User: The target is Trafficking protein particle complex subunit 2-like protein, from Cryptosporidium.

Target sequence: MIQVVCISIVDRSNQPLFFRTLENESLDSLHFAVYSALDIIERKASGDAMEGSLDPYLGYLGPAISLSYEYEIYGFLSFSHVKIIVVLQDHPENEIELRNFFHNVYKAYVDSICNPFLLRTIETPKLIGKIDRLISSAREVNIHIDKGQS

Starting minibinder sequence: GKMSKKERKELKKGIKKIRKLAKKTGNPYAKQLLEQMEKAYKNETLDIDQMLAMVDRAGLLINDLIEDGYDDDDIDDFKDFIADLQEMDDENQ

Computed backbone of the complex, before any changes:
């Protein structure tokens, strides 16, 4: 089970491309968490930990402390240096599920940019809908798995 | 923008590499990337947005192939193609 608090996507120049929040949390606190994650990602990208890696999943980037509780920040760096930052309520129960979540978000992003005649921003109803479905599925684990299985 | 002579040569090399991967693996991302690269080659245009999209489609493909257990010279060759595309982007800045 993965409880997403927010998702941020920025380009190689750290310009915002997509931002979606799913909790009643201060936007300033969430933006600060994202900015802190960007610094960590850029340090990892400079080769301290990423030399020879083909794996865009960066894993855990550290905590983000809000007024109410401590969130957990996870990161993903694409080959074009697009950054995907996911702020979670808690650590994932299964990190493989989190890797799959990042993969599907990345796929949705890549599909959205392959038409160069789209709007300047990628925050379209289509992409928002895709990401919202991915978030809902990640939260509601196991309900459909029990149907028809042993 | 219009495609430079260097970009056209590199894209042609990339098309050969991705076609080999698409045939070997049957991966749908490889087929989609091949179609995108062939379209750019035929139209003789490759702007920064198209190039970054190709790099990200290639990244998605590599990620998917590694999860499927592919880890060989064909992936390394394709990684080199991605690096060549990134180098051409730096020259266009």
């Amino acid at each position: 089970m993965i409880q997403v608090v927010c998702i941020s996507i920025v380009d190689r120049s750290n310009q915002p491309l997509f931002f979606r929040t799913l909790e009643n949390e201060s936007l300033d606190s969430l933006h600060f968490a994202v900015y802190s994650a960007l610094d960590i990602i850029e340090r990892k990208a400079s080769g301290d930990a990423m030399e020879g890696s083909l794996d865009p999943y960066l894993g855990y980037l550290g905590p983000a402390i809000s007024l109410s509780y401590e969130y957990e920040i996870y990161g993903f760096l694409s080959f074009s240096h697009v950054k995907i930052i996911v702020v979670l309520q808690d650590h994932p129960e299964n990190e493989i599920e989190l890797r799959n979540f990042f993969h599907n978000v990345y796929k949705a992003y890549v599909d959205s940019i392959c038409n160069p005649f789209l709007l300047r921003t990628i925050e379209t109803p289509k992409l928002i809908g895709k990401i919202d479905r991915l978030i809902s599925s990640a939260r509601e684990v196991n309900i459909h798995i029990d149907k028809g299985q042993s | 923008g219009k495609m430079s002579k260097k970009e056209r040569k590199e894209l042609k090399k990339g098309i050969k590499k991705i076609r080999k991967l698409a045939k070997k693996t049957g991966n749908p991302y490889a087929k989609q990337l091949l179609e995108q690269m062939e379209k750019a080659y035929k139209n003789e245009t490759l702007d920064i947005d198209q190039m970054l999209a190709m790099v990200d489609r290639a990244g998605l493909l590599i990620n998917d192939l590694i999860e499927d257990g592919y880890d060989d010279d064909d992936i390394d060759d394709f990684k080199d193609f991605i690096a060549d595309l990134q180098e051409m982007d730096d020259e266009n800045q």

Advisor: All structures and outcomes here are computed predictions, plausible but not verified by measurement.

User: What does the replacement L60V do to the binder?

Advisor: L60, on helix 3, rests against the target's Y106 and K107. Valine is predicted to boost binding and enters the working design. It keeps both contacts and adds target V110, while binder Y29 and D64 gain polar contacts with target D111 and K107, respectively. Binder D56 loses a hydrogen bond to the target's S80 backbone. The shorter side chain may let the helices fit more snugly.

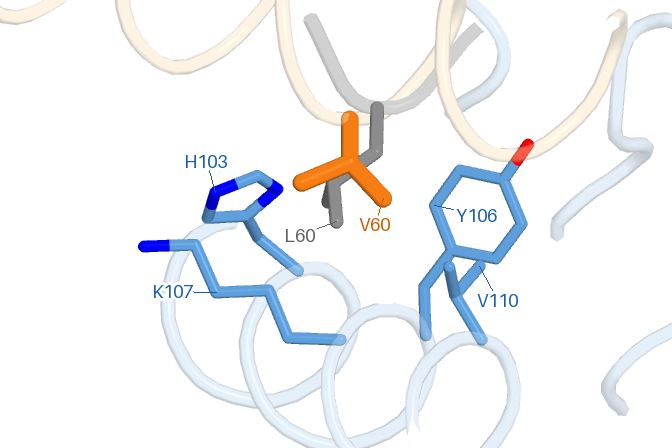
L60V, with the old side chain in gray, the new in orange, and target H103, Y106, K107 and V110 in blue. Here and below, any dashes link polar atoms that lie close in one sampled model; the text follows the consensus of the predictions, so the two can differ.

User: What about D56A?

Advisor: D56, on helix 3, hydrogen-bonds to target S78, S80 and Y106, and also lies against Y106. Alanine ranks far worse than the working design. No reliable bound arrangement emerges, probably because a methyl group cannot accept hydrogen bonds from those hydroxyls.

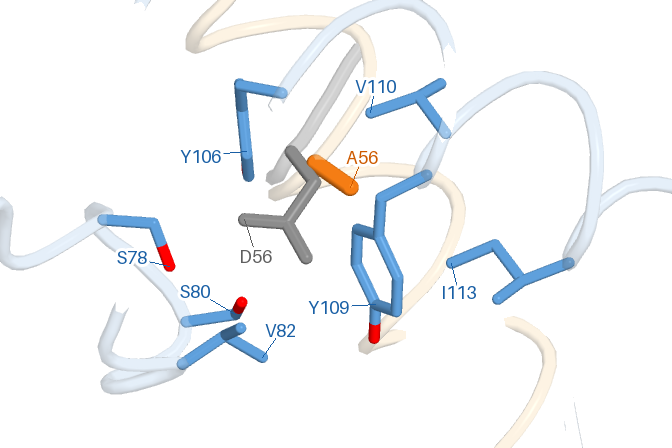
D56A beside target S78, S80 and Y106.

User: How does D56H fare?

Advisor: Histidine replaces the same aspartate among the target's three hydroxyls, and is predicted to diminish binding greatly. The binder's placement is uncertain. Histidine can form hydrogen bonds, but its bulkier, usually neutral ring may be a poor substitute for a compact carboxylate.

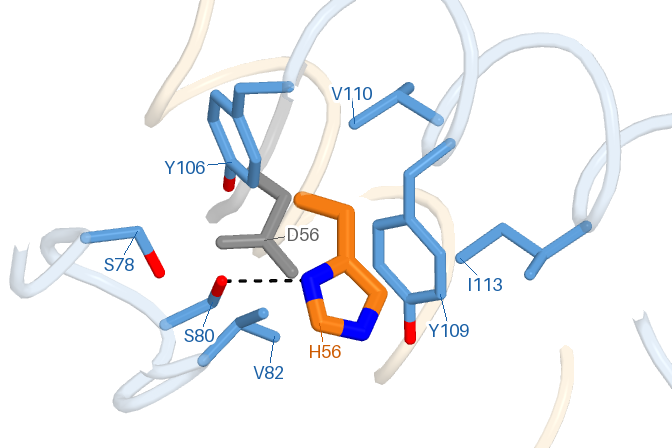
D56H with target S78, S80, V82 and Y106.

User: And V55I?

Advisor: V55, on helix 3, touches the target's loop residues F79 and S80. This trial ranks better, so the working design takes I55. Its partners are unchanged, though the extra carbon may fill the space beside the aromatic ring more completely.

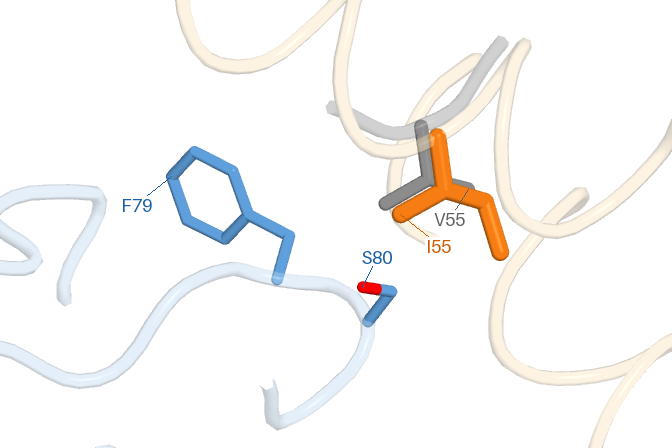
V55I next to target F79 and S80.

User: What happens with D56L?

Advisor: The aspartate bonded to target S78, S80 and Y106 becomes leucine, and the design ranks far worse. Its contacts cannot be assigned with confidence. Leucine branches much as aspartate does but is nonpolar, suggesting that shape alone is insufficient.

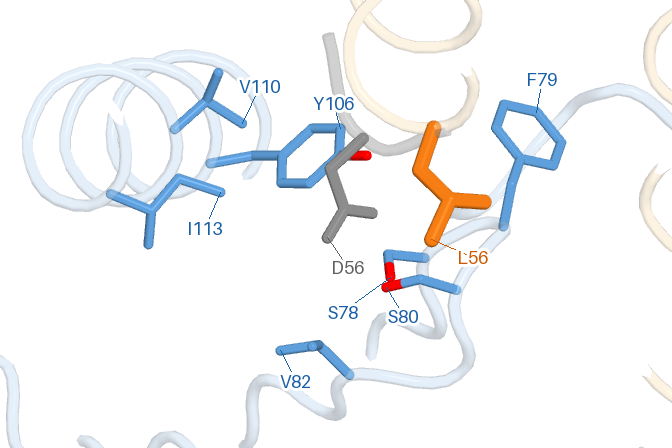
D56L laid onto the earlier design's pose, near target S78, S80 and Y106.

User: What does Q86F do?

Advisor: Q86, on helix 4, hydrogen-bonds to the backbone of target F79. Phenylalanine is predicted to diminish binding. Its ring meets target H81 instead, which apparently does not repay the loss of the amide's hydrogen bond.

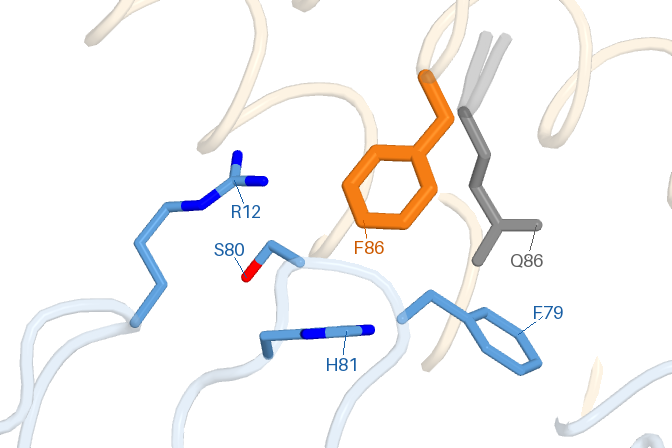
Q86F among target R12, F79, S80 and H81.

User: How about I55Y together with Q93D?

Advisor: I55 sits against target F79 and S80, while Q93, at the binder's tail, only grazes target R12. The pair ranks worse. Y55 keeps both partners, and D93 has no lasting contact. Binder D56 gains contacts with target S80, binder I62 leaves target L54, and R12's salt bridge moves from binder D89 to D90. Tyrosine may be too bulky, but the two replacements cannot be judged separately.

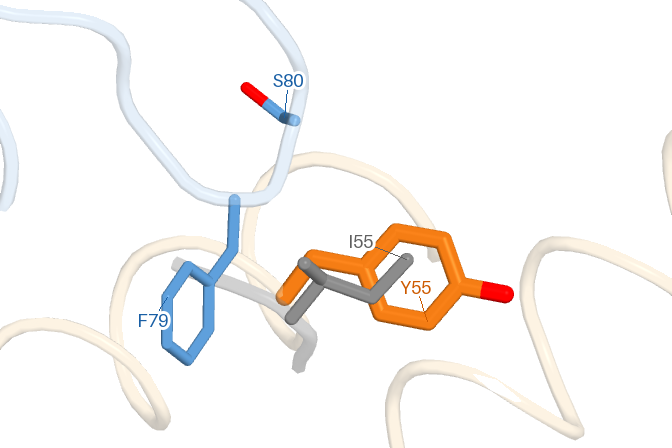
I55Y beside target F79 and S80.

User: What comes of K79T?

Advisor: K79, on helix 4, leans on target L54. The ranking is essentially unchanged, and the working design keeps lysine. Threonine also reaches L54, so this contact seems to need neither length nor charge.

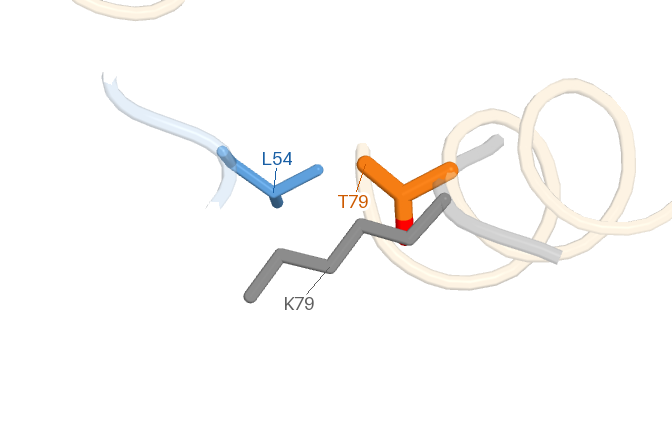
K79T near target L54.

User: And D56Y?

Advisor: Tyrosine takes the aspartate's place beside target S78, S80 and Y106. It is predicted to diminish binding sharply, leaving no dependable picture of the complex. Its large ring probably carries the hydroxyl too far out to rebuild the hydrogen bonds.

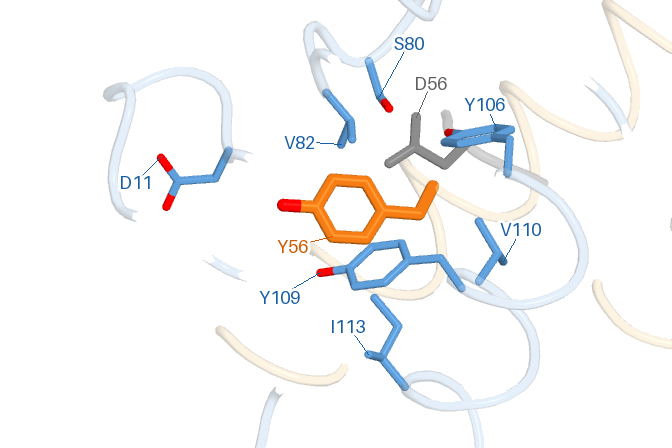
D56Y with target S80, Y106, Y109 and I113.

User: What is the effect of D89V?

Advisor: D89, on helix 4, forms a salt bridge with target R12. Valine ranks better and joins the working design. It only brushes R12, and binder D64 loses a hydrogen bond to target H103. These contacts do not explain the gain.

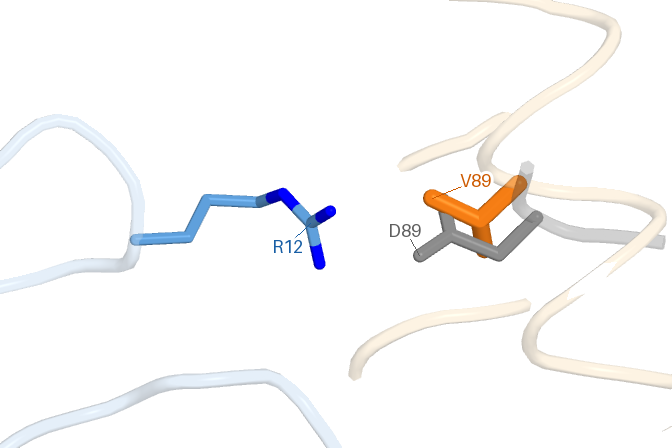
D89V beside target R12.

User: What if Q36A is combined with D56L?

Advisor: Q36, on helix 2, has no stable target contact, whereas D56 bonds to target S78, S80 and Y106. This trial ranks far worse. The binder shifts: L56 keeps only the backbone hydrogen bond to Y106 and touches target V110. Binder N63 and D64 gain contacts, but L52 leaves target R12 and S80, and I55 leaves target F79. Given its earlier result alone, D56L is the likely cause.

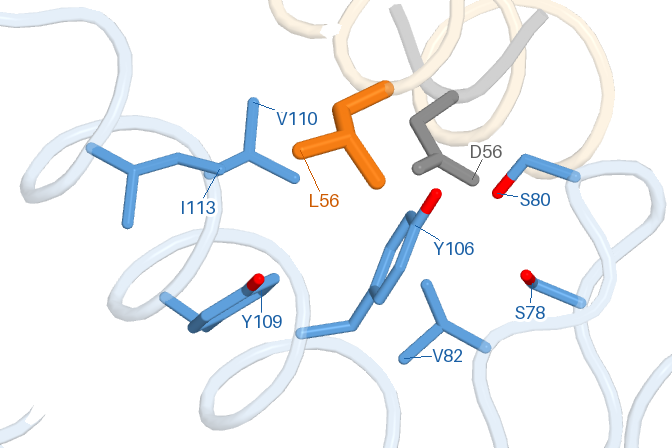
D56L among target S78, S80, Y106 and V110.

User: How does D56E compare?

Advisor: This lengthens the acid facing target S78, S80 and Y106 by one carbon. It ranks worse, though less severely than the other replacements here. Glutamate retains the hydrogen bonds and adds packing against target S80, Y109 and I113. The carboxylate thus seems important, while the extra length may crowd the site.

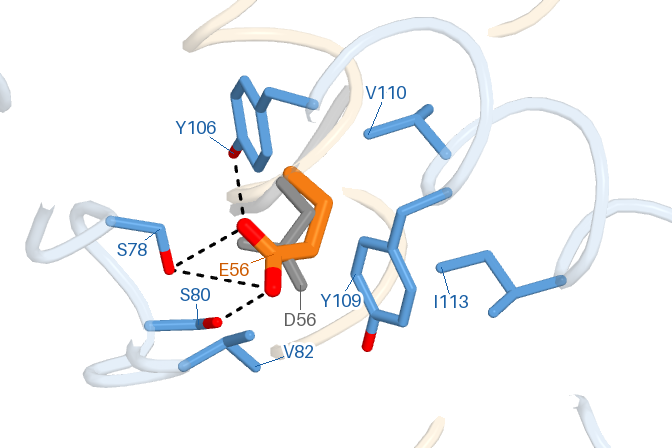
D56E with target S78, S80, Y106, Y109 and I113.

User: What about N63Y?

Advisor: N63, on helix 3, touches and hydrogen-bonds to target H103. Predicted binding stays about level, so asparagine remains. Tyrosine loses the hydrogen bond but lies against target P56, F76 and H103, perhaps an even trade.

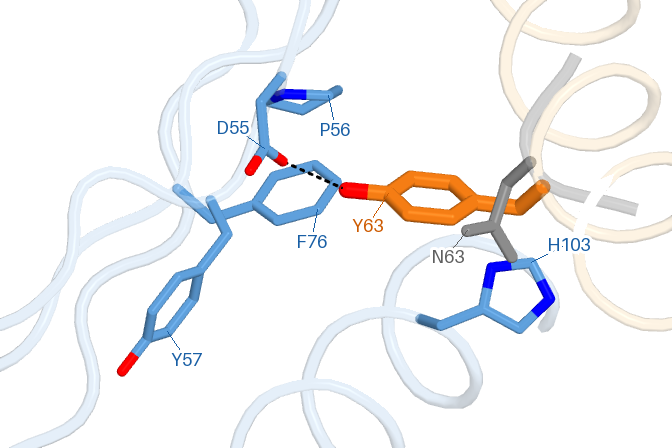
N63Y near target P56, F76 and H103.

User: And D64S with F78L?

Advisor: D64, on helix 3, makes a salt bridge with target K107, and F78, on helix 4, has no persistent target contact. Together the replacements are predicted to boost binding, and both enter the working design. Neither new residue steadily touches the target, and binder Y29 stops packing against target D111. The contacts offer no explanation, and neither replacement can be credited alone.

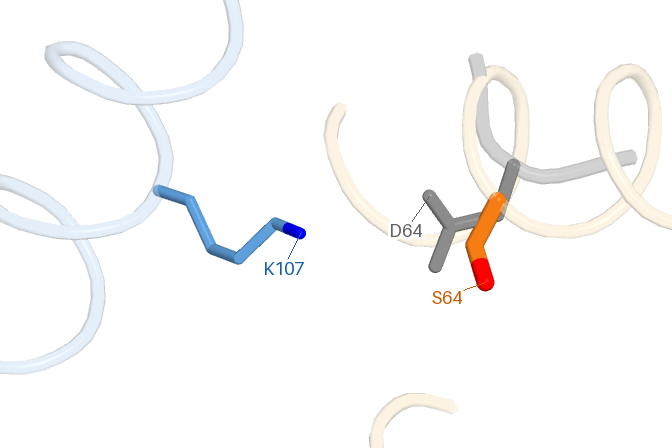
D64S beside target K107.

User: What does K79G do?

Advisor: It removes the side chain resting on target L54. The design ranks about the same, so K79 stays. Glycine hardly reaches L54, suggesting that this contact contributes little.

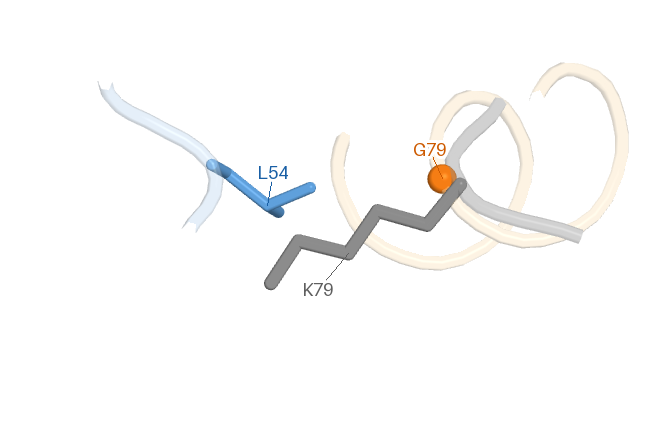
K79G near target L54.

User: Which design is best overall, and what does this target want from a binder?

Advisor: The best carries V55I, L60V, D64S, F78L and D89V. It ranks far better than the start, and its interface is predicted with confidence.

Its sequence: GKMSKKERKELKKGIKKIRKLAKKTGNPYAKQLLEQMEKAYKNETLDIDQMLAMIDRAGVLINSLIEDGYDDDDIDDLKDFIADLQEMVDENQ

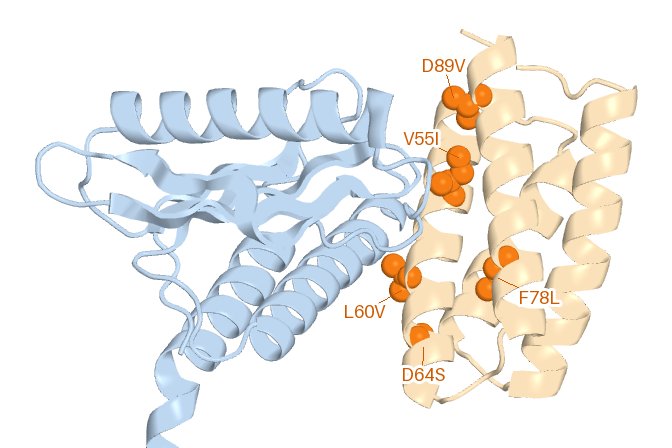
The whole final complex, with the target pale blue, the binder pale orange and side chains that differ from the start as orange spheres.

Above all, the predictions favor aspartate at binder position 56, hydrogen-bonded to target S78, S80 and Y106. Glutamate ranks worse there, and alanine, leucine, histidine and tyrosine far worse. Nearby they favor branched nonpolar side chains: isoleucine at 55 against target F79 and S80, and valine at 60 against target Y106, K107 and V110. At 86 they prefer glutamine, bonded to the target's F79 backbone. Binder Y29, L52, R57 and I82 also line the interface, but no trial tests them.

Binder positions 63 and 79 appear tolerant, and the salt bridges from 64 and 89 seem dispensable. The predictions argue against replacing D56, against phenylalanine at 86, and against pairing I55Y with Q93D.